Side-chain replacements in an antibody against a DNA-cytosine methyltransferase

A protein surface that mixes charged and nonpolar groups sets a binder a double problem: it must cover the greasy parts while compensating the polar ones for the water they lose. The site considered here, on a DNA-cytosine methyltransferase from Pseudomonadota, is such a surface, built from helices, strands and short loops. The binder is an antibody Fv. However reasonable they look, all the structures and binding outcomes below are computed, not measured.

Target, possibly a single domain of the enzyme: MNEAARTLRRNQTDAERRLWHLLRDRRLDGWKFRRQHPVGPYVLDLYCADANMVIEIDGGQHDDDEHRKHDEKRTDYLASQGLKVMRFWNNEVMENTTGVLETIREALGPSPQPSPRERGEGEGRCT

Starting antibody: VH: EVQLLESGGGLVQPGGSLRLSCAASGFKVKYYPMAWVRQAPGKGLEWVSLLEPSGNKAYYADSVKGRFTISRDNSKNTLFLQMNRLRVEDTAVYFCVRAFGYKGIGLPLWGRGTLVTVSS VL: DIQMTQSPSTLSASVGDRVTMTCRASQTISRYLAWYQQKPGKAPKLLIYQASFLQSGIPSRFSGSGSGTEFTLTISSLQPDDVATYYCQQDRGSPTFGLGTKVEIK

Numbering is sequential along each chain and follows no antibody scheme. Antibody residues are marked heavy or light. Each variant is made from, and compared with, the best design so far, called the template.

1. Heavy I105→M alters a CDR-H3 residue that rests against target M86. The variant is a better predicted binder and becomes the template. Methionine meets the same M86, so the contacts alone do not explain the gain, though a flexible, unbranched side chain may fit it more closely.

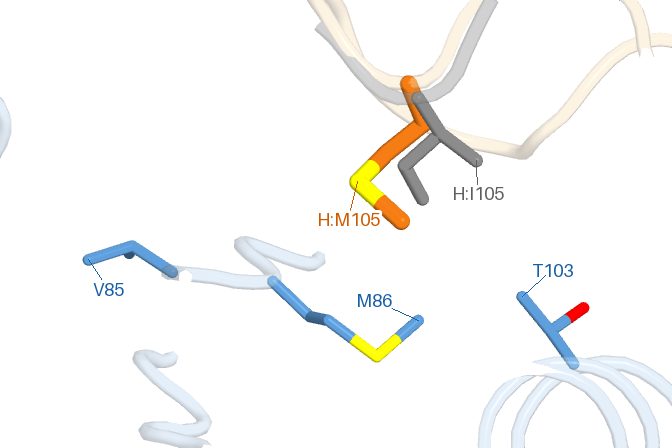
Heavy I105→M beside target V85, M86 and T103, with the old side chain gray, the new one orange and target residues blue. Only one of the repeated predictions is pictured each time, with dashes for its possible hydrogen bonds; the text goes by what most predictions agree on, which may be fewer bonds.

2. Heavy R98, at the base of CDR-H3, forms a salt bridge with target E106. The replacement R98→S gives a far poorer predicted binder and is dropped. No reliable bound structure emerges, but a short, neutral serine presumably cannot make up for the lost ion pair.

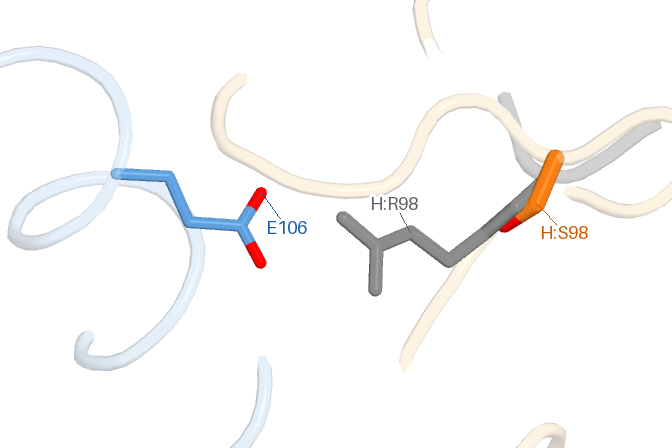
Heavy R98→S, overlaid on the template's pose, with target E106.

3. Heavy R98→N puts an amide in place of the same partner of target E106. This too is a far poorer predicted binder, with no dependable placement on the target, so arginine stays. Taken with serine, the result suggests that polarity is insufficient here and that charge, reach or both are needed.

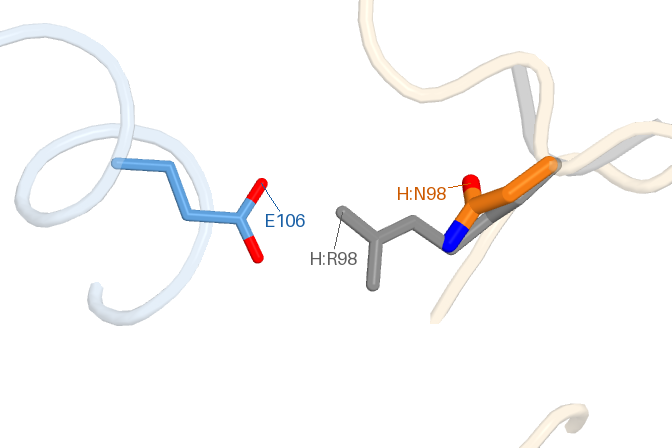
Heavy R98→N and target E106, shown in the template's pose.

4. Heavy Y32→R changes a CDR-H1 tyrosine that only grazes target E102, T103 and E106. The result is a better predicted binder, adopted as the template. Arginine forms salt bridges with E102 and E106 and a hydrogen bond to T103, so a long cation probably suits this acidic helix face better than a ring does. Nearby, heavy F100 gains contact with target M86, while heavy Y31 loses touch with target G99.

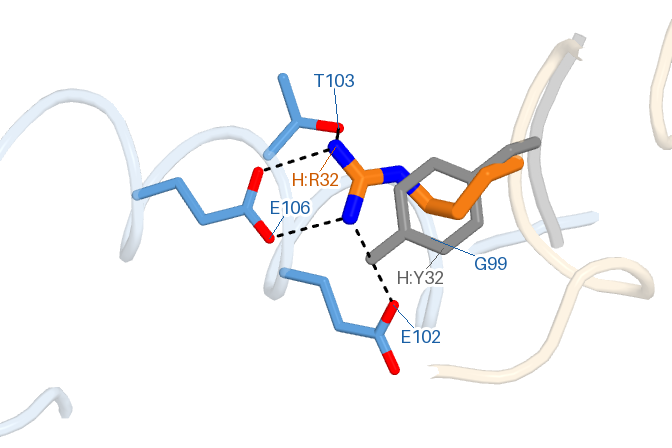
Heavy Y32→R with target G99, E102, T103 and E106.

5. Heavy Y31→D and light R31→Y are made together. The heavy tyrosine lies against target T98 and makes a backbone hydrogen bond to N96; the light arginine lies against target D76 and A79. The pair yields a far poorer predicted binder, and neither is kept. The bound arrangement is uncertain. Adding an acid and removing a base could both be unfavorable near an acidic surface, but their effects cannot be separated.

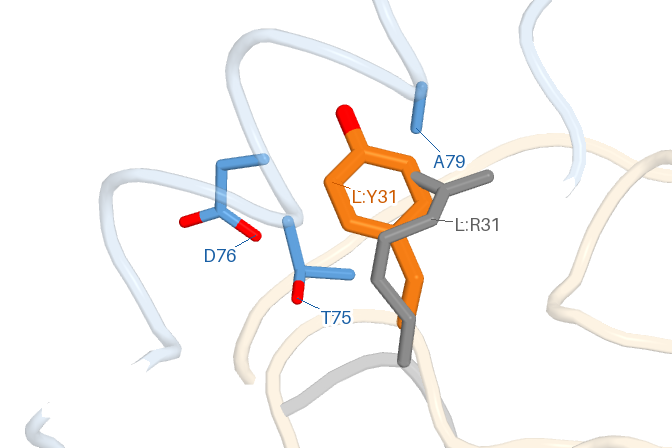
Light R31→Y, one of the paired replacements, with target T75, D76 and A79.

6. Heavy R32→I exchanges the arginine bonded to target E102, T103 and E106 for a branched hydrocarbon. The variant is a far poorer predicted binder, and the template stands. Isoleucine merely brushes target G99, E102 and T103. Heavy M105 gains packing against target M86, which apparently cannot offset the missing salt bridges and hydrogen bond.

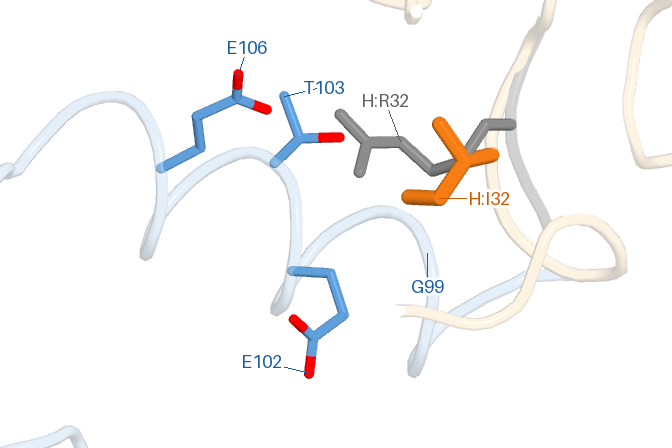
Heavy R32→I beside target G99, E102, T103 and E106.

7. Heavy Y31→Q replaces the ring beside target T98, at the position with a backbone hydrogen bond to target N96. Predicted binding is about the same, so tyrosine stays. Glutamine preserves both interactions, which suggests that neither needs a ring. Heavy R32 gains packing against target T103 and gives up its salt bridge to E102, at no evident net cost.

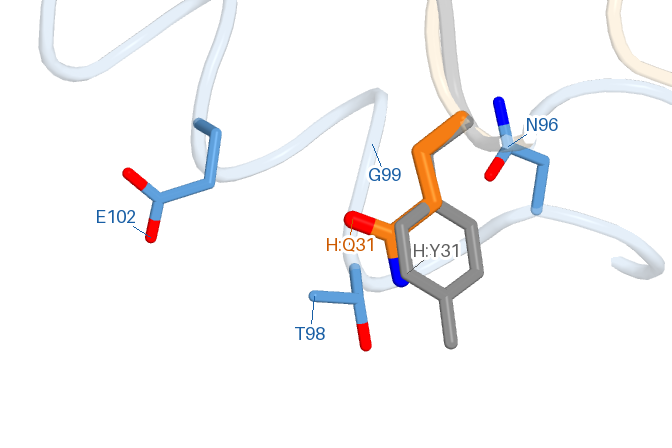
Heavy Y31→Q with target N96, T98, G99 and E102.

8. Heavy Y102 in CDR-H3 hydrogen-bonds to target D58 and leans on R87 and W89, and Y102→G removes its side chain entirely. The variant is neither a better nor a poorer predicted binder and is not retained. Glycine makes no persistent contact with the target. The lost interactions leave the tie unexplained, and show that a well-connected side chain need not contribute much overall.

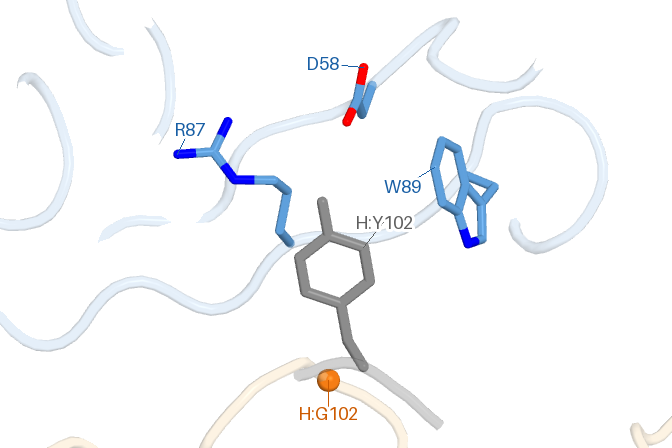
Heavy Y102→G with target D58, R87 and W89.

9. Heavy R32→D reverses the charge of the residue that engages target E102, T103 and E106. A far poorer predicted binder results, and arginine remains. The complex cannot be modelled with confidence, but aspartate would be expected to forfeit the salt bridges and repel the glutamates.

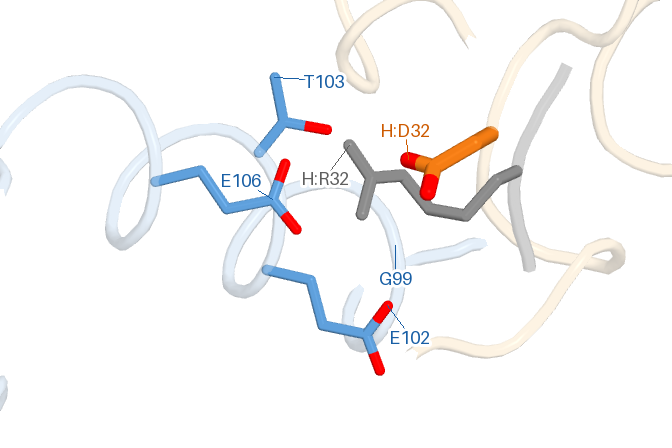
Heavy R32→D, overlaid on the template's pose, with target G99, E102, T103 and E106.

10. Heavy Y102→F removes only the hydroxyl from the residue touching target D58, R87 and W89. This is a comparable predicted binder, and the template is unchanged. Phenylalanine lacks the hydrogen bond to D58 and settles against target R87, F88 and T103. As with glycine, that bond appears dispensable.

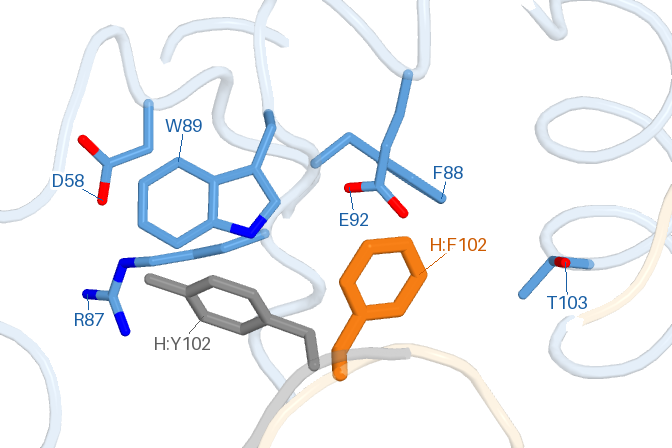
Heavy Y102→F among target D58, R87, F88, W89, E92 and T103.

11. Light R31→N shortens the CDR-L1 side chain lying along target D76 and A79. The variant is a poorer predicted binder and is set aside. Asparagine scarcely reaches target T75 and A79. Light S30 and Y32 lose their packing against target E72, and light F53 against A79, although light Y32 gains a hydrogen bond to target R87. Arginine's length and charge may help seat the light chain on this helix.

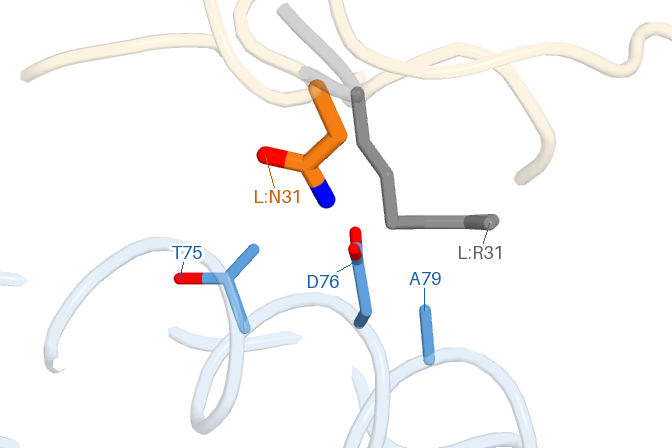
Light R31→N with target T75, D76 and A79.

12. Heavy Y31→H places a smaller ring where tyrosine meets target N96 and T98. As a predicted binder the variant is level with the template, which is kept. Histidine maintains the backbone hydrogen bond to N96 and touches T98 and G99, while heavy R32 gains packing against target T103. Reliance on a backbone bond may explain why tyrosine, glutamine and histidine serve alike.

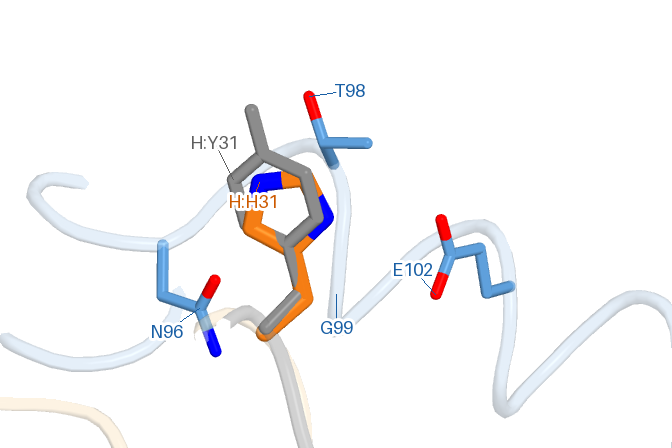
Heavy Y31→H beside target N96, T98, G99 and E102.

13. Heavy E52→R reverses the charge of a CDR-H2 residue with no consistent target contact. This makes a better predicted binder, which becomes the template. Arginine itself only skims target W89 and E92. Around it, however, heavy S54 and G101 gain backbone hydrogen bonds to E92 and W89 respectively, and heavy F100 meets target F88. Exchanging an acid for a base near E92 plausibly lets both loops settle closer.

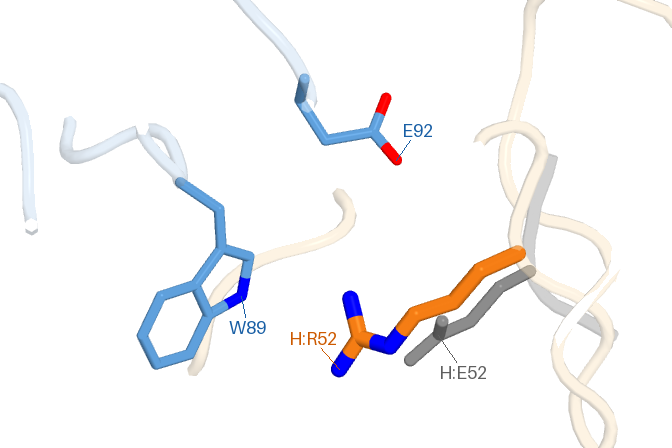
Heavy E52→R with target W89 and E92.

14. Heavy S54→V is combined with heavy L107→F. The serine hydrogen-bonds to target E92 through backbone and side chain, whereas the leucine has no lasting contact with the target. The variant is an equivalent predicted binder, and neither replacement is carried forward from it. Valine trades the hydrogen bonds for packing against target N91, E92 and E95, and phenylalanine finds no steady partner. The trade may be even, or the replacements may offset each other.

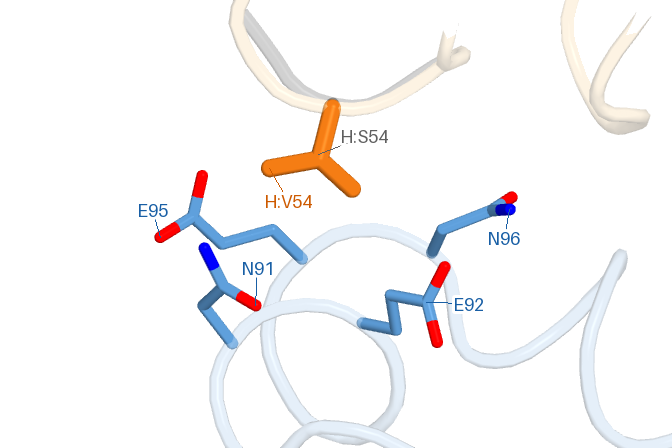
Heavy S54→V with target N91, E92, E95 and N96.

15. Light Q55→Y enlarges a CDR-L2 residue that makes no regular contact with the target. The outcome is a poorer predicted binder, so glutamine stays. Tyrosine just reaches target E106. Heavy F100 shifts its packing from target M86 to E106, heavy R32 loses its hydrogen bond to target T103, and heavy S54 loses its backbone bond to target E92. The added bulk seems to disturb the heavy chain's fit.

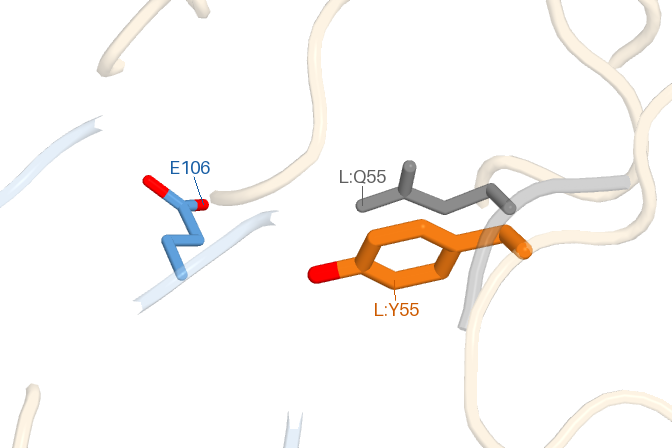
Light Q55→Y with target E106.

16. Heavy S54→V is now paired with light Y49→I. The serine hydrogen-bonds to target E92, and the tyrosine, a framework residue, rests on target K84. Together they give a better predicted binder, and both enter the template. Valine lies against target E92 and E95, and isoleucine keeps the K84 contact, perhaps by fitting the hydrocarbon stems of these charged side chains. The contrast with variant 14 hints at a role for the isoleucine, but neither replacement is tested alone.

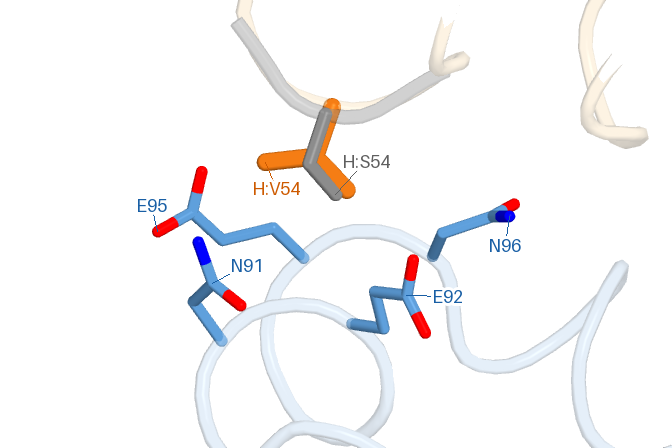
Heavy S54→V, one of the paired replacements, beside target N91, E92, E95 and N96.

17. Heavy G101→P stiffens CDR-H3 at a residue with a backbone hydrogen bond to target W89. Predicted binding hardly changes, and glycine is retained. Proline keeps that bond and adds packing against target F88 and E92. Heavy V54 also reaches target N91, and heavy K103 no longer sits near the like charge of target R68. Why these apparently helpful changes bring no gain is unclear.

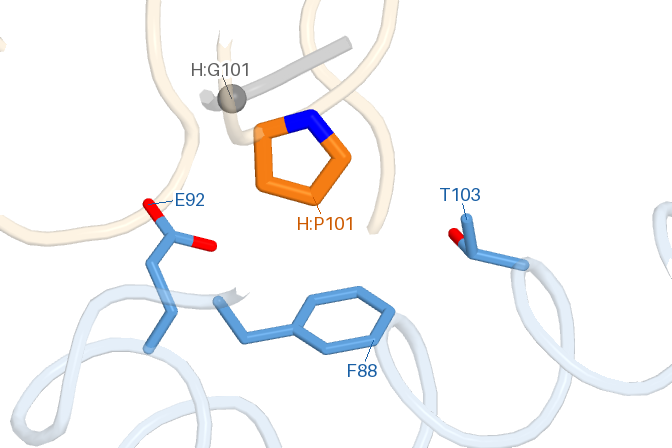
Heavy G101→P with target F88, E92 and T103.

The best design overall is variant 16, a far better predicted binder than the starting antibody, with a confidently modelled interface. It carries heavy Y32→R, E52→R, S54→V and I105→M, together with light Y49→I.

Its sequence: VH: EVQLLESGGGLVQPGGSLRLSCAASGFKVKYRPMAWVRQAPGKGLEWVSLLRPVGNKAYYADSVKGRFTISRDNSKNTLFLQMNRLRVEDTAVYFCVRAFGYKGMGLPLWGRGTLVTVSS VL: DIQMTQSPSTLSASVGDRVTMTCRASQTISRYLAWYQQKPGKAPKLLIIQASFLQSGIPSRFSGSGSGTEFTLTISSLQPDDVATYYCQQDRGSPTFGLGTKVEIK

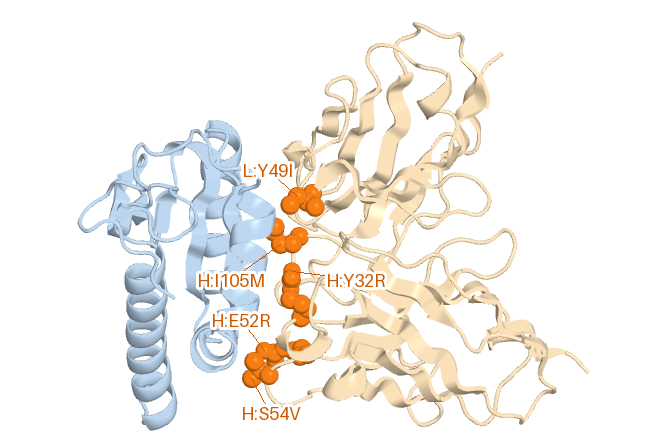
The whole final complex, with the target pale blue, the antibody pale orange and side chains that differ from the start as orange spheres.

Above all, the predictions favor long, positively charged side chains facing the target's acidic helices. Heavy R32 and R98 serve the patch formed by target E102 and E106, heavy R52 forms a salt bridge with target E92 in the final model, and light R31 lies along target D76 and A79. On the strand, they favor nonpolar cover, with methionine at heavy 105 against target M86 and heavy F100, never itself varied, across M86 and F88. Valine at heavy 54 and isoleucine at light 49 are favored as a pair.

Heavy 31 and 101, which make backbone hydrogen bonds, tolerate the neutral replacements tried, as does heavy 102. The changes predicted to weaken binding, and so best avoided, are shorter neutral side chains in place of the arginines at heavy 32, heavy 98 and light 31, acids at heavy 32 or 52, and a bulky tyrosine at light 55.